# Mutating a nanobody against a YdhG-like protein

Target, a YdhG-like domain-containing protein from Actinomycetota: MGTIDDYLDRLGPEQRAPLQRVVDVARRIAPDAEEGTSYGMPALRLGGRPLIGITASAQHLSVFPFSPAVVEAVAPDLPGFSLSKGTIRFTAEQPVPDAVVERLVTLRRAELEG

Starting nanobody: EVQLVESGGGVVQPGRSLRLSCAASGFTLGISAMHWVRQAPGKGLEWIGNIYLLGATEYNPSLKSLVTISRDDSTNTLYLQMNSLRAEDTAIYYCARQDGFYDDVPDPLLQLDYWGKGTLVTVSS

Modelled complex:
């Protein structure tokens, strides 16, 4: 069991499902990424660098592409979402669309490979 | 409005311990990484360490055996425990909030967006 799987197993189903969906999409884009820890959070990592991270809190869920440029690039597709540098916040009621997750992972992977 | 207020500084004798506090308002500590940084007289900023969102800590290797960072989410307060204080630990101590997580930053101080005003610690006989 990896760090992401262990983290998700500790969550209730309402938080687990939307975060699991983000992770599943990310694994399709980057099947060679490995589970690990980056900045104290569960993360997928590629070539020893962080690809995406996830957390849950009482108020929201978060995905971290670890790149302000990636968040800025996808921001036009996320009206109404709470965004900050390197962070996309969402909820089970307003999940990040799969197409946007695909795009942010693709962009972050390109940063790590270039 | 984001505010960070450090307290607990003052004059202490060498060899003693001291705990500094940083009261946060305008945001919840558990949604950001939080850092302690110090500046000795006539010196540059020295990073002490941080606590991440989920409670993991990292420390400046030169200070790791002397300091502990903790957080009390119920009071929204960050702490720095310092042990075996020496004259060279005389400094202004700041708490600061990290604005995001990205791997292209070689110096953790470059990620800090909000700083307290600091609390002075003087280690003197």
């Amino acid at each position: 069991m990896g760090t992401i799987d262990d983290y998700l197993d500790r969550l209730g189903p309402e938080q687990r499902a939307p975060l699991q969906r983000v992770v599943d999409v990310a694994r399709r884009i980057a099947p060679d990424a490995e589970e690990g820890t980056s900045y104290g959070m569960p993360a997928l990592r590629l070539g020893g660098r962080p690809l995406i991270g996830i957390t849950a809190s009482a108020q929201h869920l978060s995905v971290f592409p670890f790149s302000p440029a990636v968040v800025e690039a996808v921001a036009p597709d996320l009206p109404g979402f709470s965004l900050s540098k390197g962070t996309i916040r969402f909820t089970a009621e307003q999940p990040v669309p799969d197409a946007v997750v695909e795009r942010l992972v693709t962009l972050r992977r390109a940063e790590l490979e270039g | 409005e984001v505010q960070l207020v450090e307290s607990g500084g003052g004059v202490v004798q060498p060899g003693r311990s001291l705990r500094l506090s940083c009261a946060a308002s305008g945001f919840t500590l558990g949604i950001s990484a939080m850092h302690w940084v110090r500046q000795a007289p006539g010196k540059g900023l020295e990073w002490i360490g941080n606590i991440y969102l989920l409670g993991a800590t990292e420390y400046n290797p030169s200070l790791k055996s002397l300091v502990t960072i903790s957080r009390d989410d119920s009071t929204n307060t960050l702490y720095l425990q310092m042990n075996s204080l020496r004259a060279e630990d005389t400094a202004i101590y700041y708490c600061a909030r990290q604005d995001g997580f990205y791997d292209d930053v070689p110096d953790p101080l470059l990620q800090l967006d909000y700083w307290g005003k600091g609390t002075l610690v003087t280690v003197s006989s």

The target site combines a hydrophobic patch (Tyr39, Met41, Phe64, Phe66), basic residues (Arg49, Lys85, Arg108) and a polar pair (Gln59, His60). Numbering is sequential along each chain, not by an antibody scheme. Each mutant is made from, and compared with, the working design, meaning the best so far. All structures and outcomes are model predictions, untested by experiment.

## p.Asp103Glu

Problem: Binder Asp103, in CDR3, forms salt bridges with target Arg49 and Arg108. How does p.Asp103Glu stack up against the starting design?

Solution: Far ahead in predicted binding, so it becomes the working design. Glu103 keeps both bridges and also rests against target Pro50. Its extra methylene probably improves reach and packing.

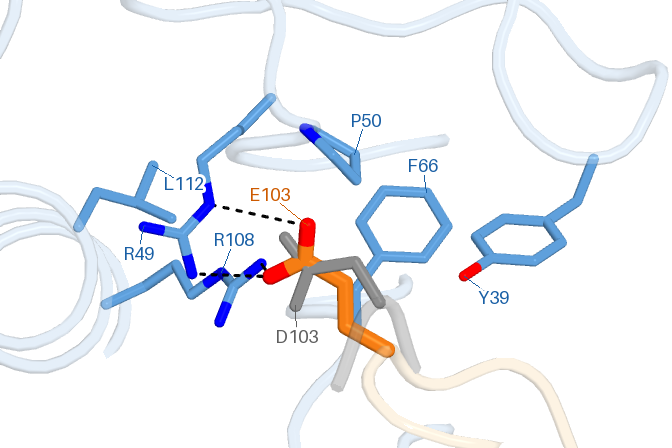
The p.Asp103Glu site with target Arg49, Pro50 and Arg108 (old side chain gray, new orange, target residues blue). The close-ups each come from a single predicted structure, whose polar contacts are dashed; the discussion ignores those that don't recur across predictions.

## p.Phe101Gly + p.Tyr102Leu

Problem: In CDR3, binder Phe101 covers the hydrophobic patch, while Tyr102 touches target Phe66, Pro68 and Lys85 and makes a backbone hydrogen bond to Tyr39. With glycine and leucine in their places, does binding drop?

Solution: Yes, predicted binding drops sharply, and the nanobody cannot be placed reliably. Lost hydrophobic packing is a likely cause, though the mutations' effects cannot be separated.

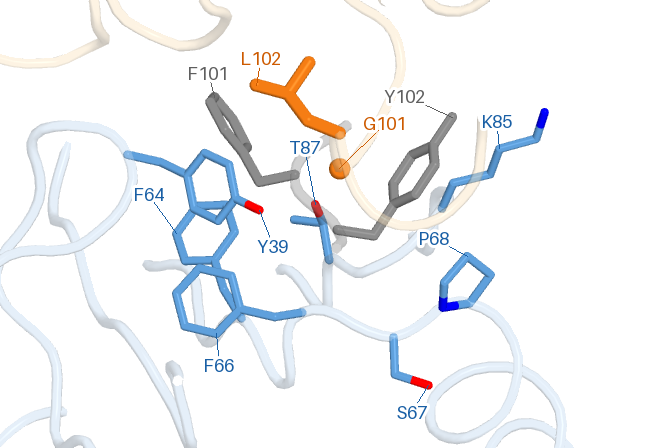
The p.Phe101Gly + p.Tyr102Leu mutant laid onto the earlier pose, near target Tyr39, Phe64, Phe66 and Pro68.

## p.Tyr52Val

Problem: Binder Tyr52, in CDR2, lies against target Tyr39 and Gly40. Following p.Tyr52Val, how does the binder compare with the working design?

Solution: It is predicted to bind far worse, with no dependable docking arrangement. Valine is hydrophobic but probably too short to reach this target loop.

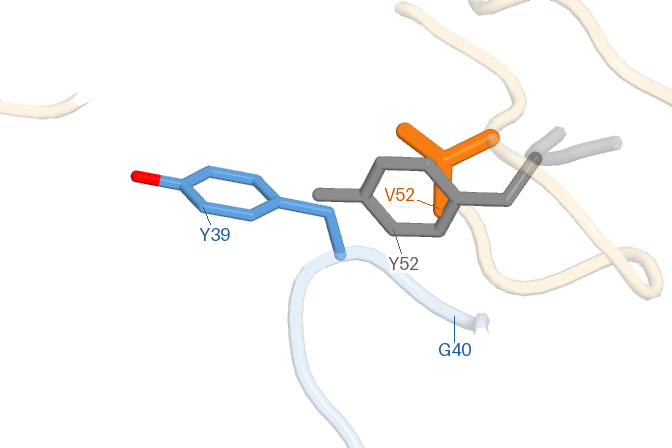
The p.Tyr52Val site with target Tyr39 and Gly40.

## p.Tyr52Asn

Problem: Polar asparagine replaces the same binder tyrosine beside target Tyr39 and Gly40. Is this a better binder, a worse one, or equivalent?

Solution: A much worse binder in the model, again with uncertain placement. Polarity alone apparently cannot replace the aromatic ring.

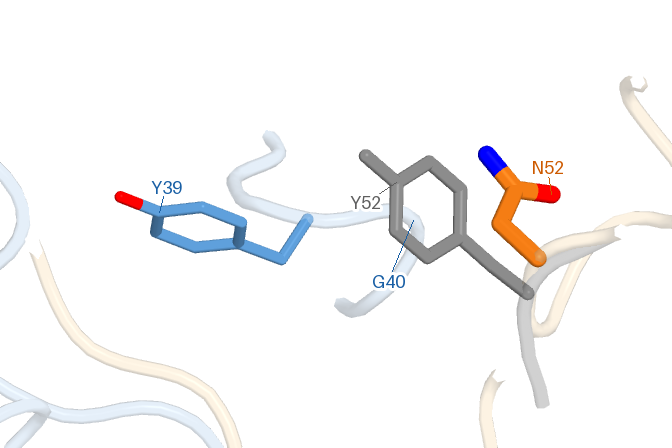
The p.Tyr52Asn site with target Tyr39 and Gly40.

## p.Thr28Asn + p.Ile31Asp

Problem: In CDR1, binder Thr28 hydrogen-bonds to target Gln59, and Ile31 leans on target His60. Should p.Thr28Asn + p.Ile31Asp be avoided?

Solution: No, the pair boosts predicted binding and is carried forward. Asn28 only grazes Gln59, while Asp31 hydrogen-bonds to His60. A polar partner may suit the histidine, but neither mutation can take sole credit.

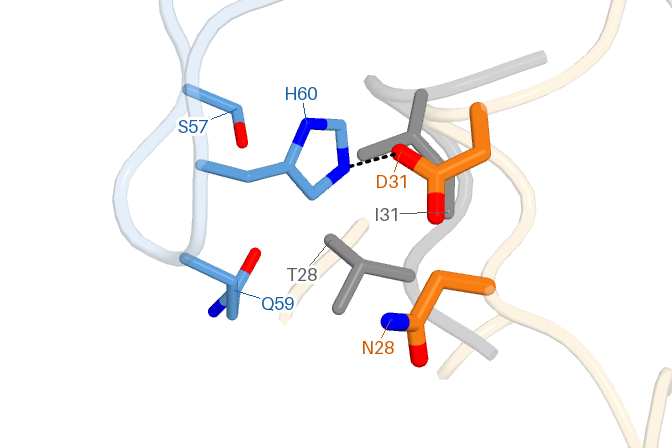
The p.Thr28Asn + p.Ile31Asp sites with target Ser57, Gln59 and His60.

## p.Asp31Gln

Problem: Binder Asp31 now hydrogen-bonds to target His60. How does p.Asp31Gln stack up against the working design?

Solution: Roughly level in predicted binding, so Asp31 stays. Gln31 sits against His60 without the hydrogen bond, suggesting that neither this bond nor the charge is essential.

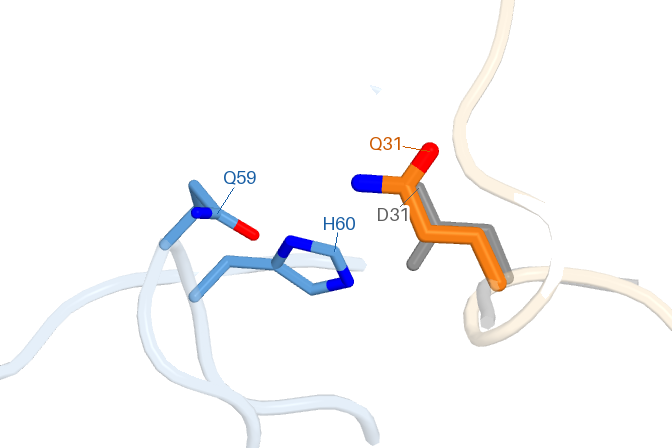
The p.Asp31Gln site with target Gln59 and His60.

## p.Asp99Ser

Problem: Binder Asp99, in CDR3, lies along target Lys85 and forms a salt bridge with it. Judge p.Asp99Ser: does binding drop?

Solution: Yes, computed binding drops. Short, neutral serine scarcely reaches Lys85, so the missing charge pair is the likely cost.

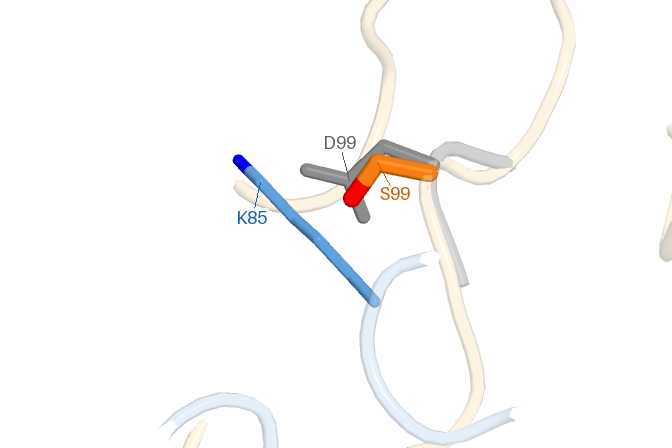
The p.Asp99Ser site with target Lys85.

## p.Glu103Trp

Problem: Binder Glu103 bridges to target Arg49 and Arg108 and touches Pro50. Following p.Glu103Trp, how does binding compare?

Solution: The mutant is expected to bind worse than the working design. Trp103 packs against Arg49 and Pro50 and makes a backbone-to-backbone hydrogen bond with target Phe66, but these apparently cannot repay the lost salt bridges.

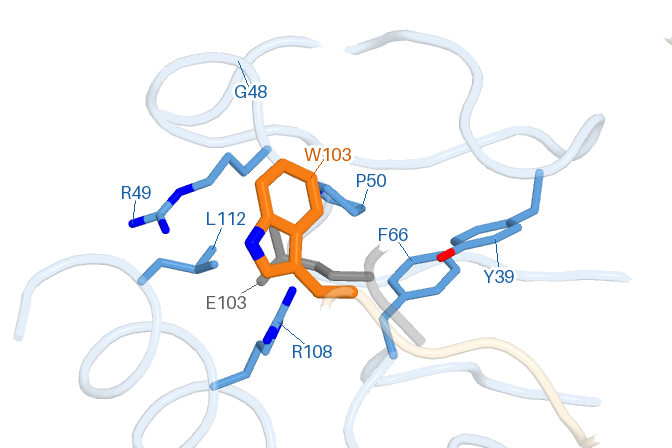
The p.Glu103Trp site with target Arg49, Pro50, Phe66 and Arg108.

## p.Ala33Pro

Problem: Binder Ala33, in CDR1, has no consistent contact with the target. Evaluate p.Ala33Pro: better, worse or equivalent?

Solution: Worse, by prediction. Pro33 makes no lasting contact either, but others shift. Binder Tyr52 leaves target Gly40, binder Tyr102 loses its backbone hydrogen bond to target Tyr39, and binder Glu103 gains one with target Phe66. Rigid proline may disturb neighbouring loops.

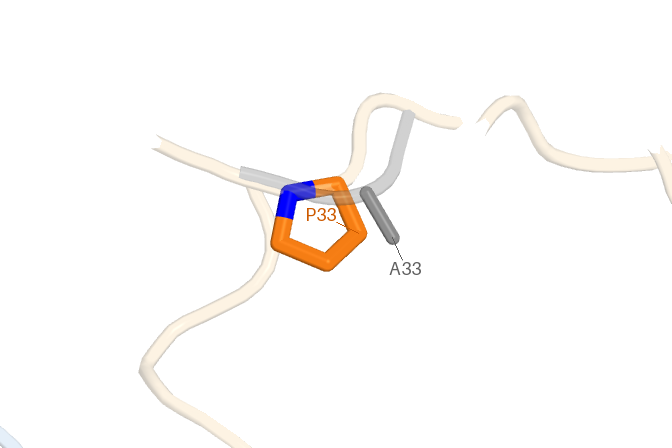
The p.Ala33Pro site, with no target residue near enough to draw.

## p.Asn28Asp

Problem: Binder Asn28 only brushes target Gln59. Should p.Asn28Asp, which adds a negative charge, be avoided?

Solution: Yes, modelled binding drops. Asp28 brushes Gln59 too, and binder Leu53 even gains contact with target Thr55, so the contacts do not explain the loss.

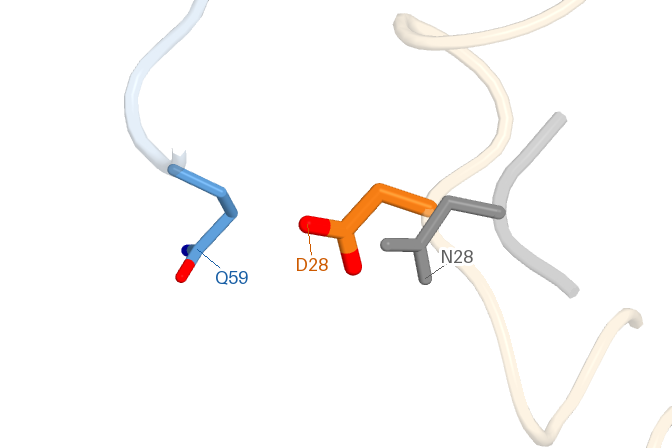
The p.Asn28Asp site with target Gln59.

## p.Phe101Leu

Problem: Binder Phe101 contacts target Tyr39, Met41, Phe64 and Phe66, and its backbone hydrogen-bonds to that of Lys85. How does p.Phe101Leu stack up against the working design?

Solution: Ahead in predicted binding, and it is kept. Leu101 retains all these contacts except Met41. Elsewhere, binder Glu103 gains a backbone hydrogen bond with target Phe66, and binder Asp104 regains a salt bridge to target Arg49 seen at the start. Binder Tyr52 loses target Gly40, and binder Tyr102 its bond to target Tyr39. The smaller hydrophobic side chain may let CDR3 settle more comfortably.

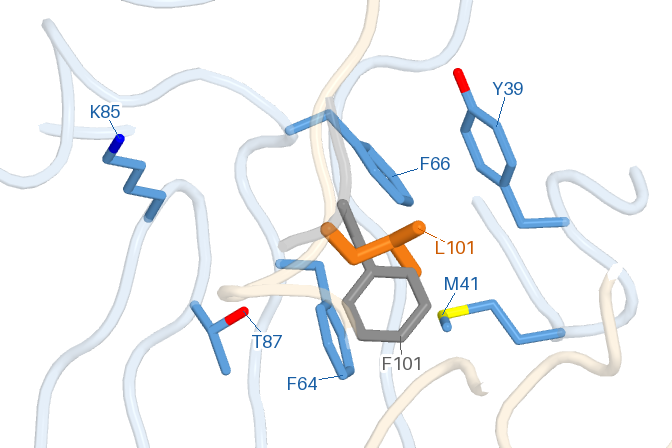
The p.Phe101Leu site with target Tyr39, Met41, Phe64, Phe66 and Lys85.

## p.Tyr52Ala

Problem: Binder Tyr52 now rests on target Tyr39 alone. Judge p.Tyr52Ala: does binding drop?

Solution: Yes, steeply, in the prediction. Ala52 hardly reaches Tyr39. Together with valine and asparagine, this suggests that the position needs a large, probably aromatic, side chain.

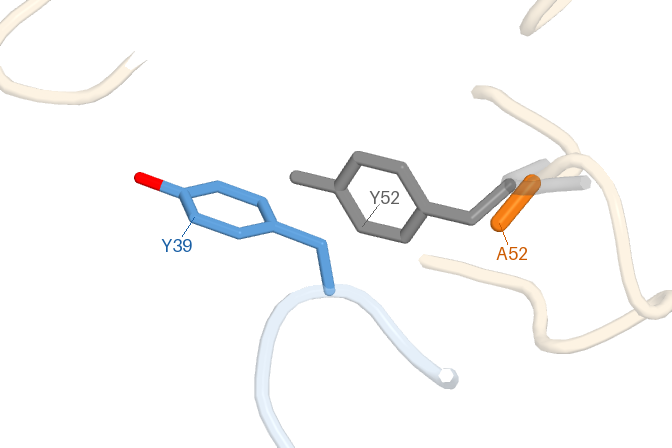
The p.Tyr52Ala site with target Tyr39.

## p.Leu101Val + p.Tyr102Arg

Problem: Binder Leu101 packs against target Tyr39, Phe64 and Phe66, and binder Tyr102 against target Phe66, Pro68 and Lys85. Following p.Leu101Val + p.Tyr102Arg, how does binding compare?

Solution: It is predicted to be worse than the working design's. Val101 keeps leucine's contacts, adding target Met41 and a backbone hydrogen bond to target Thr87, but Arg102 loses Phe66. Trading a ring for a positive charge beside Lys85 may be costly, although valine could share the blame.

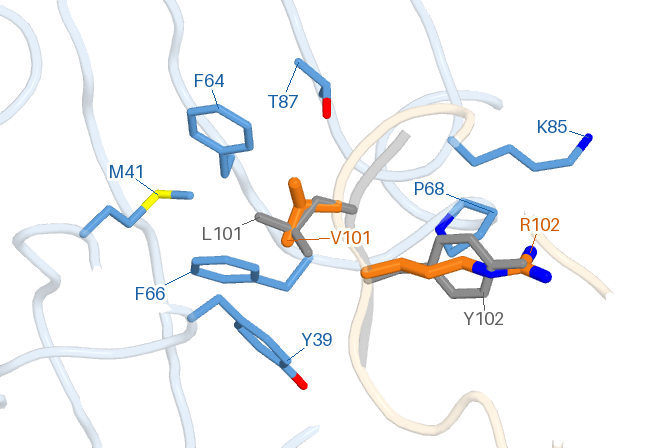
The p.Leu101Val + p.Tyr102Arg sites with target Met41, Phe66, Pro68, Lys85 and Thr87.

## p.Asn28Leu

Problem: In the current working design, binder Asn28 hydrogen-bonds to target Gln59. Should p.Asn28Leu be avoided?

Solution: Not necessarily; it is predicted to be neutral, and Asn28 stays. Leu28 leans on Gln59, and this packing perhaps offsets the lost bond.

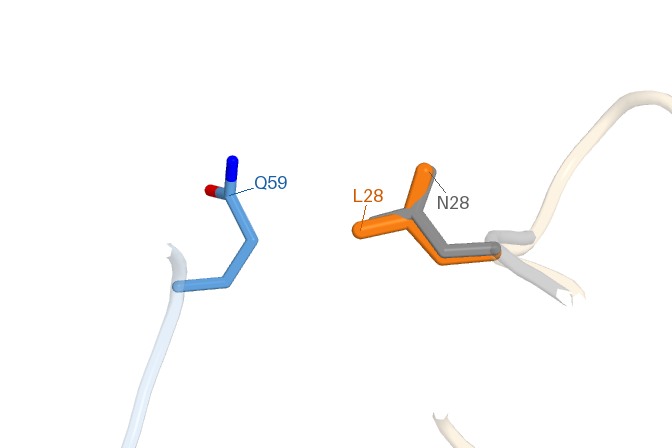
The p.Asn28Leu site with target Gln59.

## p.Gly100Asp + p.Tyr102Met

Problem: In CDR3, binder Gly100 skims target Ser84, Lys85 and Thr87, while binder Tyr102 contacts target Phe66, Pro68 and Lys85. Is p.Gly100Asp + p.Tyr102Met better, worse or equivalent?

Solution: Far worse by prediction, with no trustworthy model of the complex. A side chain at position 100 may crowd the target loop, and methionine may replace the ring poorly; either could be responsible.

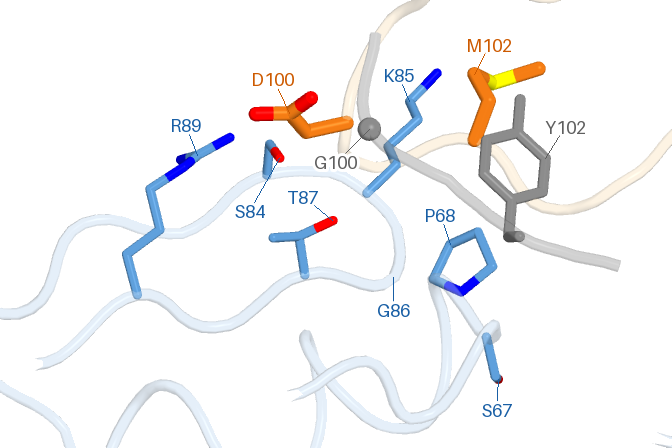
The p.Gly100Asp + p.Tyr102Met mutant laid onto the earlier pose, near target Pro68, Ser84, Lys85 and Thr87.

## p.Asp99Thr + p.Gly100Pro

Problem: Binder Asp99 pairs with target Lys85, and neighbouring Gly100 grazes the same target loop. Should p.Asp99Thr + p.Gly100Pro be avoided?

Solution: Yes, predicted binding drops heavily, and the nanobody's placement is uncertain. Threonine removes the charge and proline restricts the backbone, so both plausibly contribute.

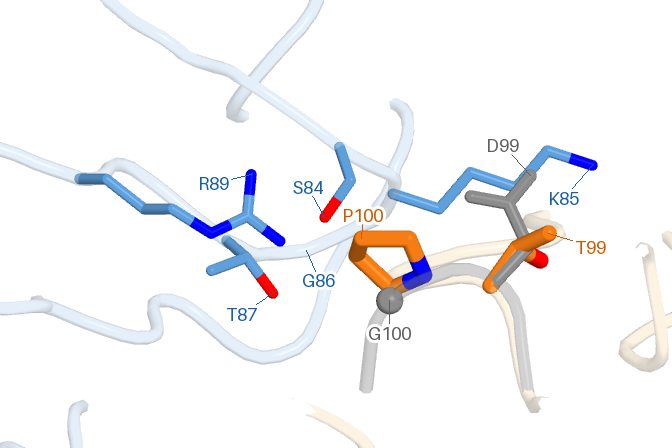
The p.Asp99Thr + p.Gly100Pro mutant laid onto the earlier pose, near target Ser84, Lys85 and Thr87.

## p.Thr28Asn + p.Ile31Asp + p.Phe101Leu + p.Asp103Glu

The best design in the series carries these four mutations. Its interface is modelled with confidence, and its predicted binding is far better than the starting design's.

Final nanobody: EVQLVESGGGVVQPGRSLRLSCAASGFNLGDSAMHWVRQAPGKGLEWIGNIYLLGATEYNPSLKSLVTISRDDSTNTLYLQMNSLRAEDTAIYYCARQDGLYEDVPDPLLQLDYWGKGTLVTVSS

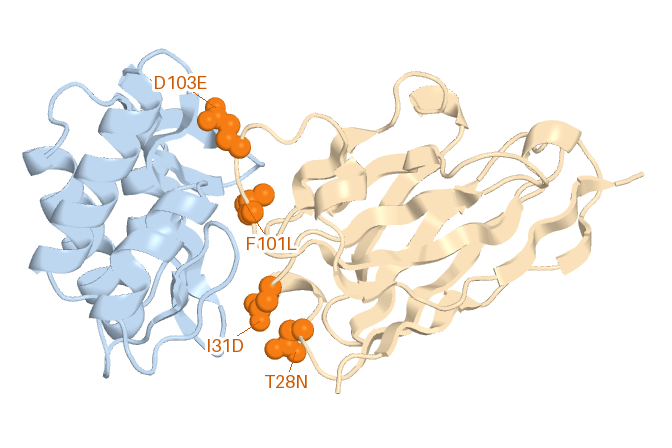
The whole complex, with the target pale blue, the binder pale orange and the mutated side chains as orange spheres.

What does this target want from a binder? The predictions favor a CDR3 with a hydrophobic centre flanked by acids. Binder Leu101 suits the hydrophobic patch better than phenylalanine, while Tyr102 lies against target Phe66, Pro68 and Lys85. Every mutant replacing Tyr102 fares worse, though each carries a second mutation. On the flanks, binder Asp99 pairs with target Lys85, and position 103 meets target Arg49 and Arg108 best as glutamate, with binder Asp104 also engaging Arg49.

In CDR2, the predictions strongly favor keeping Tyr52 against target Tyr39. Binder Leu53 and Leu54 add packing but are not varied here. CDR1 is more tolerant, accepting asparagine or leucine at 28 and aspartate or glutamine at 31.

The models argue against shrinking binder Tyr52, removing the acids at 99 or 103, and placing aspartate at 28 or proline at 33. On the evidence of double mutants only, they also discourage replacing Gly100 or stripping the side chain from position 101.